Mutational analysis of a nanobody designed against a hydrogenase expression/formation protein

The starting design was a 118-residue nanobody (VHH), modelled with both its framework and its CDR loops against a hydrogenase expression/formation protein from Actinomycetes. All structures and binding effects described here were computed, and would need to be confirmed by experiment.

Target sequence: MCLGIPGQVVRMLEGYGNQLALVDVVGEQRKVNVGMLPEDVSLEPGDWIVIHMGFAMEKVDEAGAEKAMAGLEMMGRSRTADDD

Starting nanobody sequence: QVQLQESGGGLVQPGGSLRLSCIASGRTSSLKVMGWFRQVPGKERTFVSGIALSDGSTYYVNSVKGRFTISRDRAKNTVYLQMNSLKPEDTAVYYCAASESGGEFDYWGQGTQVTVSS

The predicted pose of the binder on its target:
């Protein structure tokens, strides 16, 4: 039941002990809580993450971000096919 | 607006358990996530656990996975944090928090002290 959306880090924000980031999600900037990521994972502008309900679930590379987006599209197409 | 009221804090020995409760009242229909933060003196509040109110998805920081369990009673607008296998490093003021957006938390309770010490 987890639908992850890829986003690209713009910058870290003040708050929550460095657990809040500004992230570009499909052209819109959103505030995302990154507190679930391992402490040895750092985020820099341009890094990719997968987001669910405003939480960063994992850091990914561009290929992982593409897979996350492709997975969302496959789910949408599957639901549309069911309407036929 | 939304008001949050915590309860359940206390003093326990290492390895012990506590259950925190948080009741939300007011305009709760706008909330997407409820959860828990904790704060050690001299540091900022940091995320502990959350639960998505739409589908029940749960979120945990790695340091508490397997030891803490977040849950909810939708009918009572109440969220619980079952804290097991407590460690001295879990000592903090625990705040209930709620969010309309999911990433940034808009509402906060007064906090409840949890102390883990032998």
């Amino acid at each position: 039941m987890c639908l992850g959306i890829p986003g690209q880090v713009v910058r870290m924000l003040e708050g929550y002990g460095n657990q809040l980031a500004l992230v570009d999600v499909v052209g819109e900037q959103r505030k995302v809580n990154v507190g679930m990521l391992p402490e040895d994972v750092s985020l820099e502008p341009g890094d990719w993450i997968v987001i669910h309900m405003g939480f960063a679930m994992e850091k990914v590379d561009e290929a992982g971000a593409e897979k996350a987006m492709a997975g969302l599209e496959m789910m949408g197409r599957s639901r549309t096919a069911d309407d036929d | 607006q939304v008001q949050l009221q915590e309860s359940g804090g206390g003093l326990v020995q290492p390895g012990g358990s506590l259950r925190l409760s948080c009741i939300a009242s007011g305009r709760t229909s706008s909330l997407k996530v409820m959860g828990w933060f904790r704060q050690v003196p001299g540091k900022e509040r940091t995320f502990v656990s959350g639960i998505a109110l739409s589908d029940g998805s749960t979120y945990y920081v790695n340091s508490v996975k397997g030891r803490f369990t977040i849950s909810r009673d939708r009918a009572k607008n109440t969220v619980y944090l079952q804290m097991n296998s407590l460690k001295p490093e879990d000592t903090a003021v625990y705040y209930c928090a709620a969010s309309e957006s999911g990433g940034e938390f808009d509402y906060w309770g007064q906090g409840t002290q949890v102390t883990v010490s032998s």

Residues are numbered sequentially along each chain, with no antibody numbering scheme. Target residues are labelled as such, and all others belong to the nanobody.

In the framework, F37 and W108 lay against target Y16, and E44 hydrogen-bonded to the backbone of target Y16 and G17. T46 and F47 met target Q19, with F47 also covering target N33 and F55. V33 in CDR1 and A52 and Y59 in CDR2 faced a hydrophobic patch around target M53 and F55. In CDR3, F105 also reached target F55, and E104 formed a salt bridge with target K31. Each variant was made from, and compared with, the best design at that point, termed the reference.

Variant 1. V33P, Y59W and G103K were introduced together, one in each CDR. V33 had rested on target F55, Y59 had lain against target M36, M53, F55 and M57 while hydrogen-bonding to target H52, and G103 had grazed the target around K31 to N33. Predicted affinity fell sharply, and the starting design remained the reference. The complex could not be modelled with confidence. Proline restricts the backbone and the other two mutations add bulk, so any of them could have disturbed the fit.

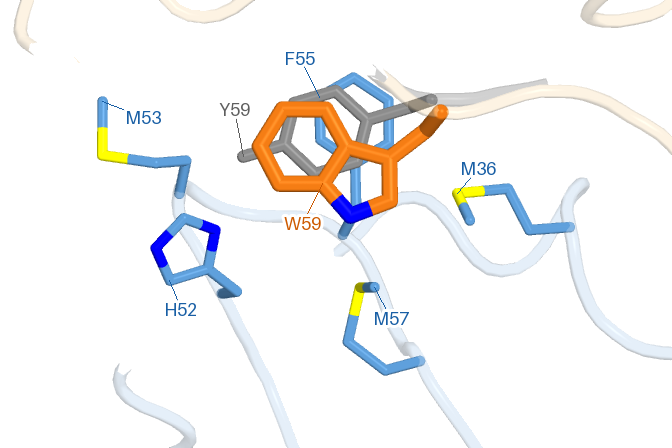
Y59W near target M36, H52, M53, F55 and M57, with the variant laid onto the reference pose (old side chain gray, new side chain orange, target residues blue). The close-ups each come from a single predicted structure, whose polar contacts are dashed; a bond that most other predictions lack is treated as absent in the text.

Variant 2. Y59A removed the CDR2 ring that spanned the target's methionine-rich patch, along with the hydroxyl that could bond to target H52. The mutation was predicted to be strongly deleterious and was dropped. No reliable binding mode emerged. A methyl group probably covered too little of this broad hydrophobic surface to replace tyrosine.

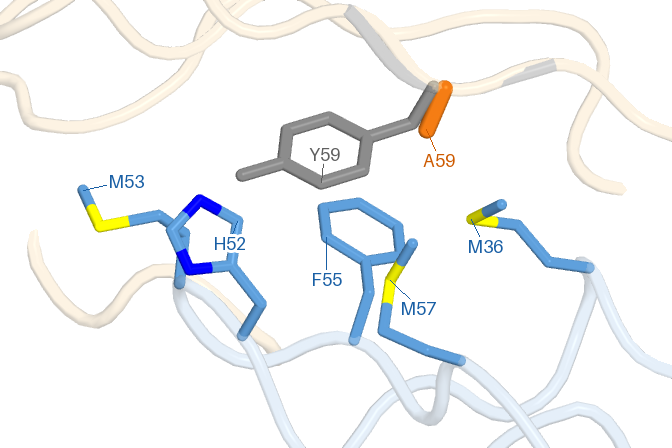
Y59A shown with target M36, H52, M53, F55 and M57.

Variant 3. G102L placed a branched hydrophobic side chain in CDR3, where glycine had made only glancing contact with target M53, G54 and F55. By the model, this variant was much less likely to bind, and its position on the target was uncertain. It was not kept. Although the nearby surface is nonpolar, there may have been no room for leucine, or the loop may have needed a backbone conformation that glycine adopts more easily.

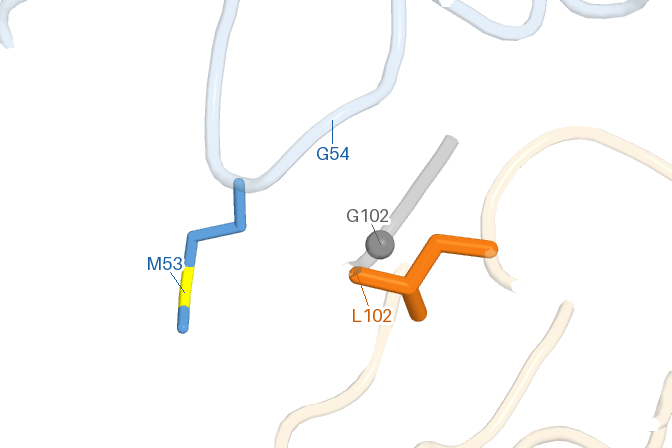
G102L beside target M53 and G54.

Variant 4. V33P was combined with G103R and E104K. V33 had contacted target F55, G103 had skirted the target strand from K31 to N33, and E104 had paired with target K31. The combination was predicted to impair binding severely and was discarded. It gave no dependable pose. Replacing the salt bridge with positive charges near a target lysine could have caused repulsion, but this was not separable from the proline or the loss of glycine.

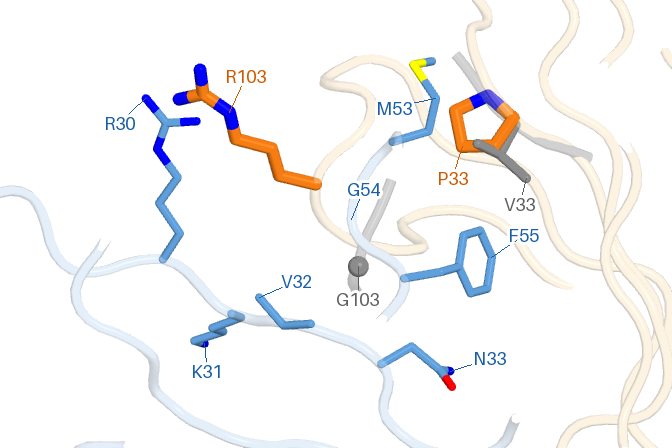
G103R and V33P, with the variant laid onto the reference pose, near target R30 to N33 and M53 to F55.

Variant 5. This variant carried K32G, Y59F and G103R. K32 in CDR1 had only brushed target M53, Y59 had joined hydrophobic packing to a hydrogen bond with target H52, and G103 had lain close to target K31 to N33. The variant was expected to be a weaker binder, so the reference stood. Its placement was unresolved. Phenylalanine keeps the ring and loses only the hydroxyl, but with two accompanying mutations the result did not establish whether that hydroxyl mattered.

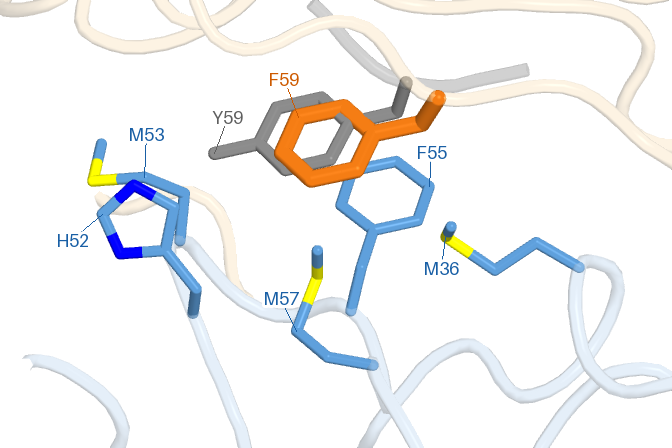
Y59F among target M36, H52, M53, F55 and M57.

Variant 6. G103V was tested alone. The glycine had made light contact with target Y16, L20, K31 to N33, M53 and G54. Predicted affinity dropped steeply, and the mutation was rejected. The model found no convincing arrangement of the two proteins. A glycine near so many residues may occupy a tight space, in which case even valine would push CDR3 away from the target.

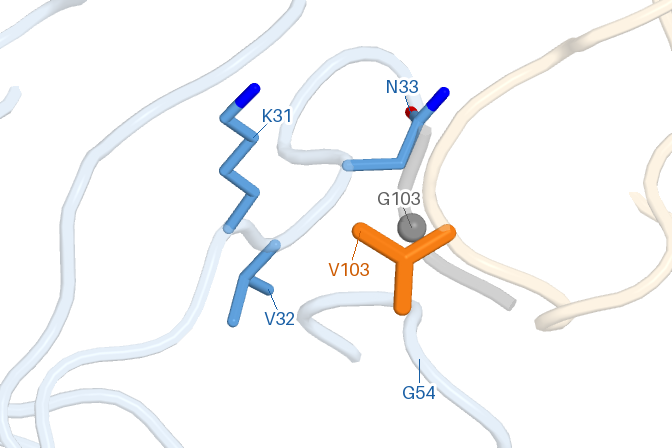
G103V next to target K31, V32, N33 and G54.

Variant 7. A52D substituted an acidic residue for the CDR2 alanine that sat against target M53. The mutation was predicted to be deleterious and was not retained. D52 still contacted target M53, whereas Y59 lost its contact with that residue. The likely cost was a carboxylate placed against a nonpolar side chain, where it would shed water without gaining a polar partner.

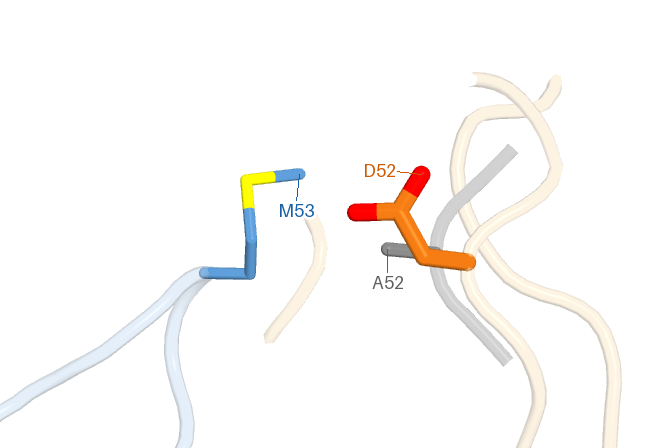
A52D against target M53.

Variant 8. G103N put a neutral, polar side chain on the CDR3 glycine bordering target K31 to N33, M53 and G54. The model rated this variant far less likely to bind, and the reference was unchanged. No pose could be assigned with confidence. Since a polar residue fared as poorly as valine, the constraint appeared to be space or backbone geometry rather than polarity.

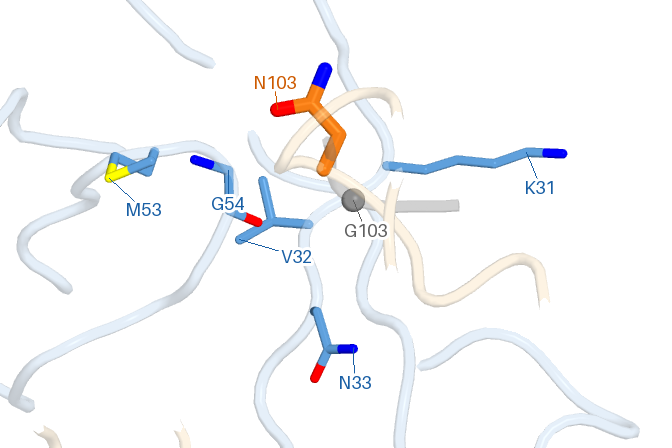
G103N alongside target K31, V32, N33, M53 and G54.

Variant 9. F105M exchanged an aromatic CDR3 residue for a flexible hydrophobic one. F105 had leaned on target F55 and made a backbone hydrogen bond to target Y16. The mutation was predicted to improve binding, and this variant became the reference. M105 kept the hydrogen bond and lay against target Y16 instead of target F55. The unbranched side chain may have fitted more easily than a rigid ring beside that tyrosine, which F37 and W108 had also contacted in the starting design.

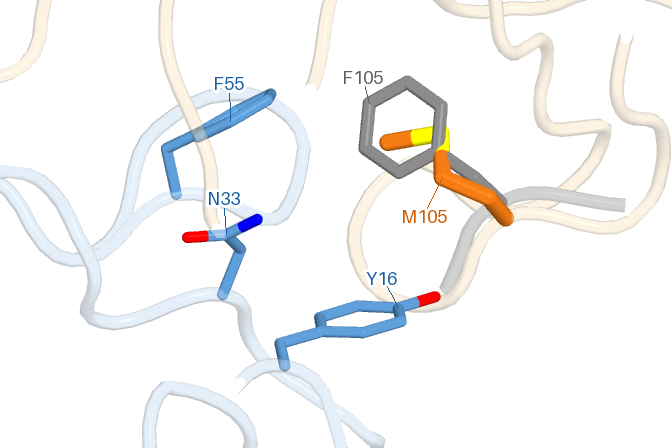
F105M with target Y16, N33 and F55.

Variant 10. G103L was made in the reference containing M105, where the glycine still passed lightly over target Y16, L20, K31 to N33 and G54. A much weaker binder was expected, and the mutation was set aside. The modelled complex was unreliable. Leucine branches further from the backbone than valine but was no better accommodated, which suggested that the site left little room for a side chain.

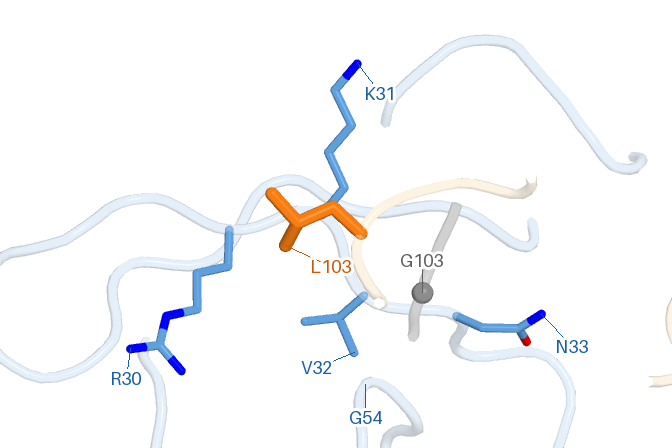
G103L near target R30, K31, V32, N33 and G54, with the variant laid onto the reference pose.

Variant 11. D55L replaced a CDR2 aspartate that had been in marginal contact with target H52. The mutation was predicted to be neutral, so D55 was retained. L55 made a new contact with target M53. That hydrophobic contact brought no net gain, possibly because the position lay at the edge of the interface and remained partly exposed to water.

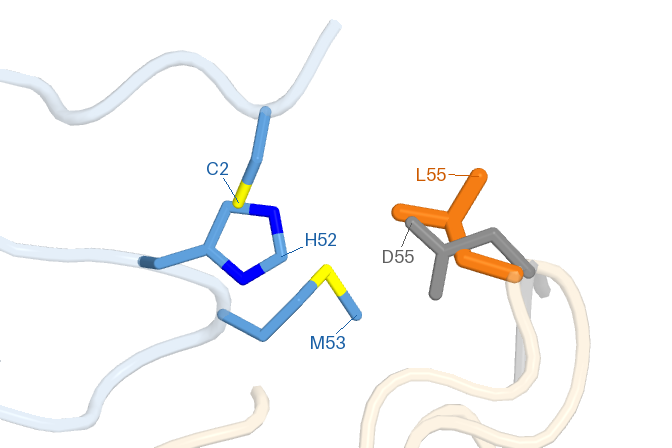
D55L in the vicinity of target C2, H52 and M53.

Variant 12. K32F, G102R and G103L were combined. K32 had been at the fringe of target M53, G102 had skimmed target M53 to F55, and G103 had approached target K31 to N33. The set was predicted to be highly deleterious and was not carried forward. The nanobody had no well-defined position on the target. G103L alone had produced a similarly large predicted loss, so little could be concluded about the other two mutations.

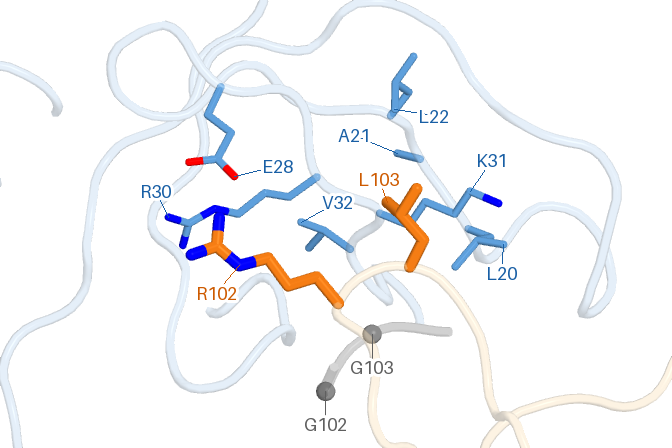
G102R and G103L, with the variant laid onto the reference pose, near target L20 to L22, E28 and R30 to V32.

Variant 13. Y59T shortened the side chain while keeping a hydroxyl group. In this reference, Y59 had covered target M36, F55 and M57 and hydrogen-bonded to target H52. Predicted affinity fell by a wide margin, and tyrosine was kept. The model did not settle on a trustworthy pose. As with alanine, the probable cause was loss of the ring's reach and surface, for which a hydroxyl close to the backbone could not compensate.

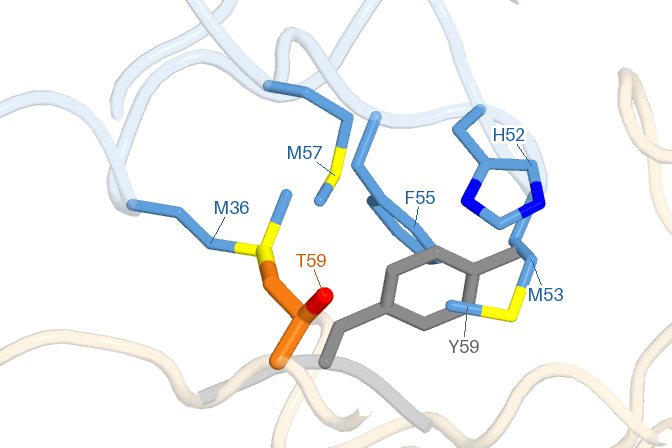
Y59T facing target M36, H52, M53, F55 and M57.

Variant 14. D55E, Y59N and G102S were made together. D55 had lain just within reach of target H52, Y59 had bonded to that histidine and covered the adjoining hydrophobic patch, and G102 had grazed target M53 to F55. These mutations were predicted to impair binding greatly, and none was adopted. The binding mode was indeterminate. The result was consistent with earlier substitutions at positions 59 and 102, although it isolated none of the three.

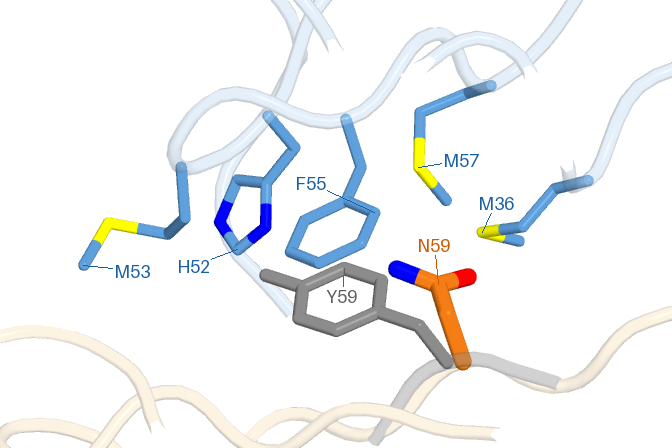
Y59N near target M36, H52, M53, F55 and M57, with the variant laid onto the reference pose.

Variant 15. M105V shortened the CDR3 residue that had rested against target Y16 and bonded to it through the backbone. By the model, the variant was much less likely to bind, and methionine stayed. V105 had only faint contact with target Y16 and lacked the hydrogen bond. Valine is shorter than methionine or phenylalanine and branches next to the backbone, so it may have both underfilled the site and altered the loop.

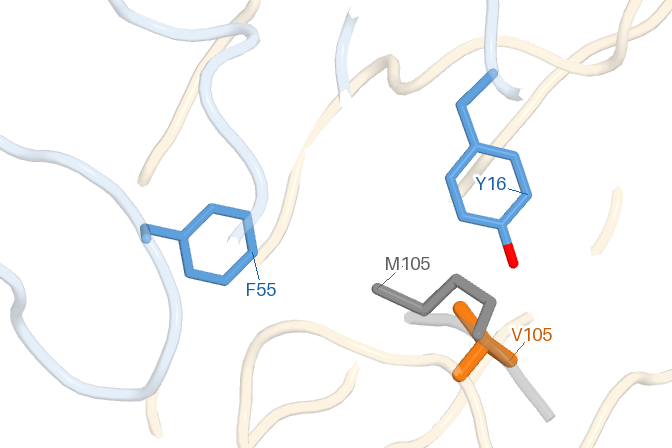
M105V with target Y16 and F55.

Variant 16. K32Y and V33S in CDR1 were combined with S54D in CDR2. K32 and S54 had each made slight contact with target M53, and V33 had sat on target F55. The combination was predicted to be beneficial, and the variant became the reference. Y32 and D54 both lay against target M53, while S33 preserved the contact with target F55. D54 and the unchanged D55 formed hydrogen bonds to target H52, whereas Y59 lost its bond to that residue and its contact with target M57. Fuller coverage of target M53 and the pairing of carboxylates with the histidine plausibly outweighed those losses, but no single mutation could be credited.

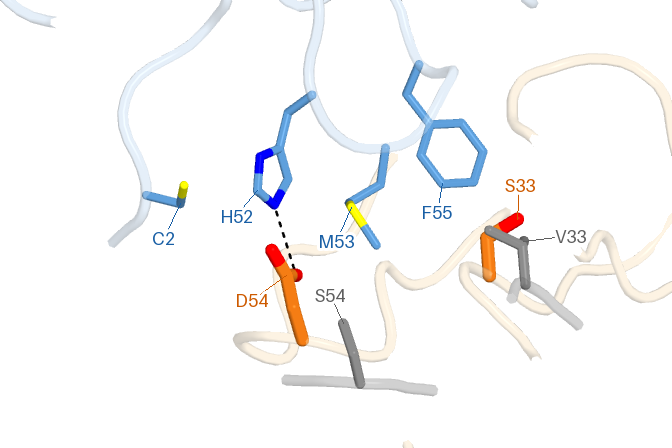
V33S and S54D shown with target C2, H52, M53 and F55.

Variant 17. D55E added a methylene group to the aspartate that now contacted and hydrogen-bonded to target H52. The variant was expected to be a far weaker binder and was discarded. Its pose could not be established. Charge was conserved, which pointed to geometry: with D54 also engaging the histidine, a longer side chain may not have fitted. Leucine had been tolerated here, but in an earlier reference that lacked this hydrogen bond.

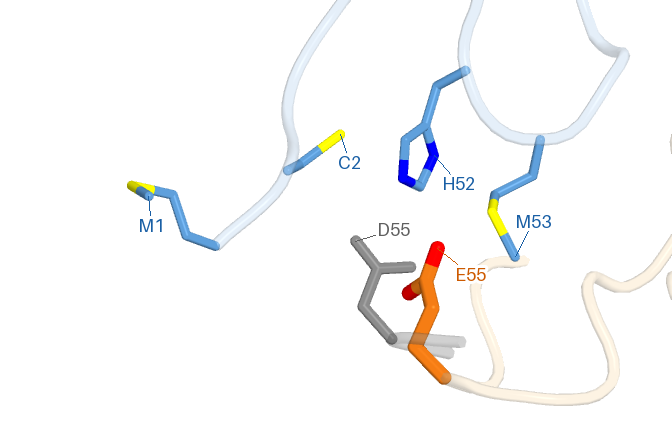
D55E near target M1, C2, H52 and M53.

Variant 18. A52E and S57F in CDR2 were combined with the reversion M105F. A52 had contacted target M53, S57 had been on the margin of target H52, and M105 touched target Y16 only lightly in this reference. Predicted affinity fell markedly, and the reference was kept. F57 lay against target C2, H52 and M57, and F105 regained its original contacts. Y59 also gained contact with target H52, and G103 a backbone hydrogen bond to target N33. However, E52 only grazed target H52 and M53, S33 left target F55, F47 left target N33, and E44 lost its bond to the target Y16 backbone. The new contacts may have come at the cost of shifting the whole nanobody. The result agreed with variants 7 and 9, but did not separate the mutations.

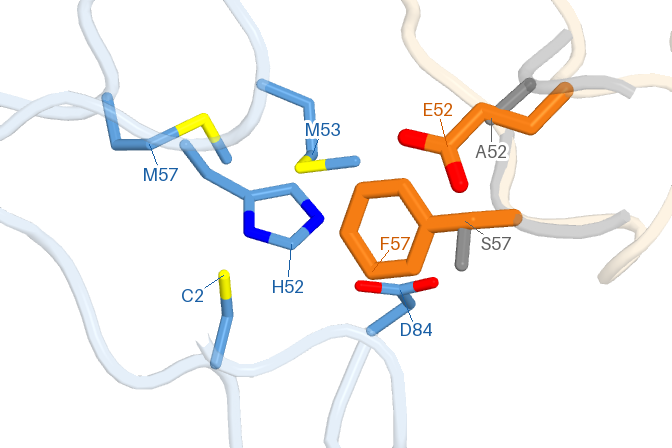
S57F and A52E near target C2, H52, M53, M57 and D84, with the reference nanobody laid onto the new pose.

The best design overall was variant 16, which carried K32Y, V33S, S54D and F105M. It had a confidently modelled interface and was predicted to bind much more strongly than the starting design.

Final nanobody sequence: QVQLQESGGGLVQPGGSLRLSCIASGRTSSLYSMGWFRQVPGKERTFVSGIALDDGSTYYVNSVKGRFTISRDRAKNTVYLQMNSLKPEDTAVYYCAASESGGEMDYWGQGTQVTVSS

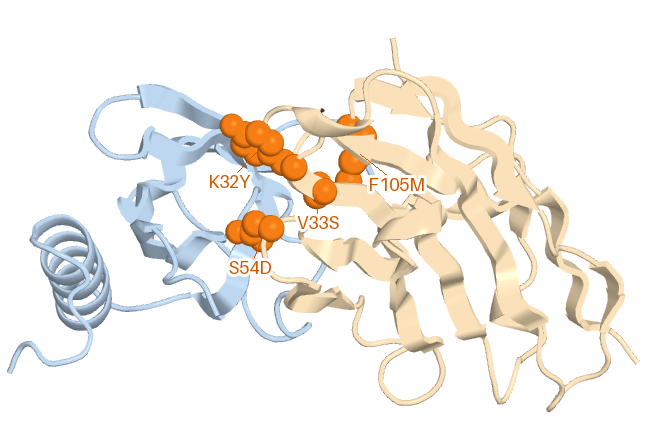
The final complex, with the target in pale blue, the nanobody in pale orange and the side chains that differ from the start as orange spheres.

The predictions favored a binder that covered the target's hydrophobic patch and made polar contacts around it. Y59 lay over target M36 and F55, and the large framework ring of F47 spanned target N33, G35, M36 and F55. A52, small and nonpolar, sat against target M53. Y32, S33 and D54 were favored as a group, with D54 and D55 supplying short acidic side chains to target H52. Elsewhere, F37 and W108 enclosed target Y16, E44 bonded to the backbone of target Y16 and G17, and N62 bonded to that of target L37. These framework positions were not varied, so their roles rested on the structure alone.

In CDR3, the predictions favored glycine at 102 and 103, the latter forming a backbone hydrogen bond with target K31, and the acidic E104 kept its salt bridge to that lysine. Methionine was preferred at 105, although its light final contact with target Y16 did not fully explain why. The model disfavored added side chains at either glycine, small replacements for Y59, an acid at 52, valine at 105, and glutamate at 55 once that position engaged target H52.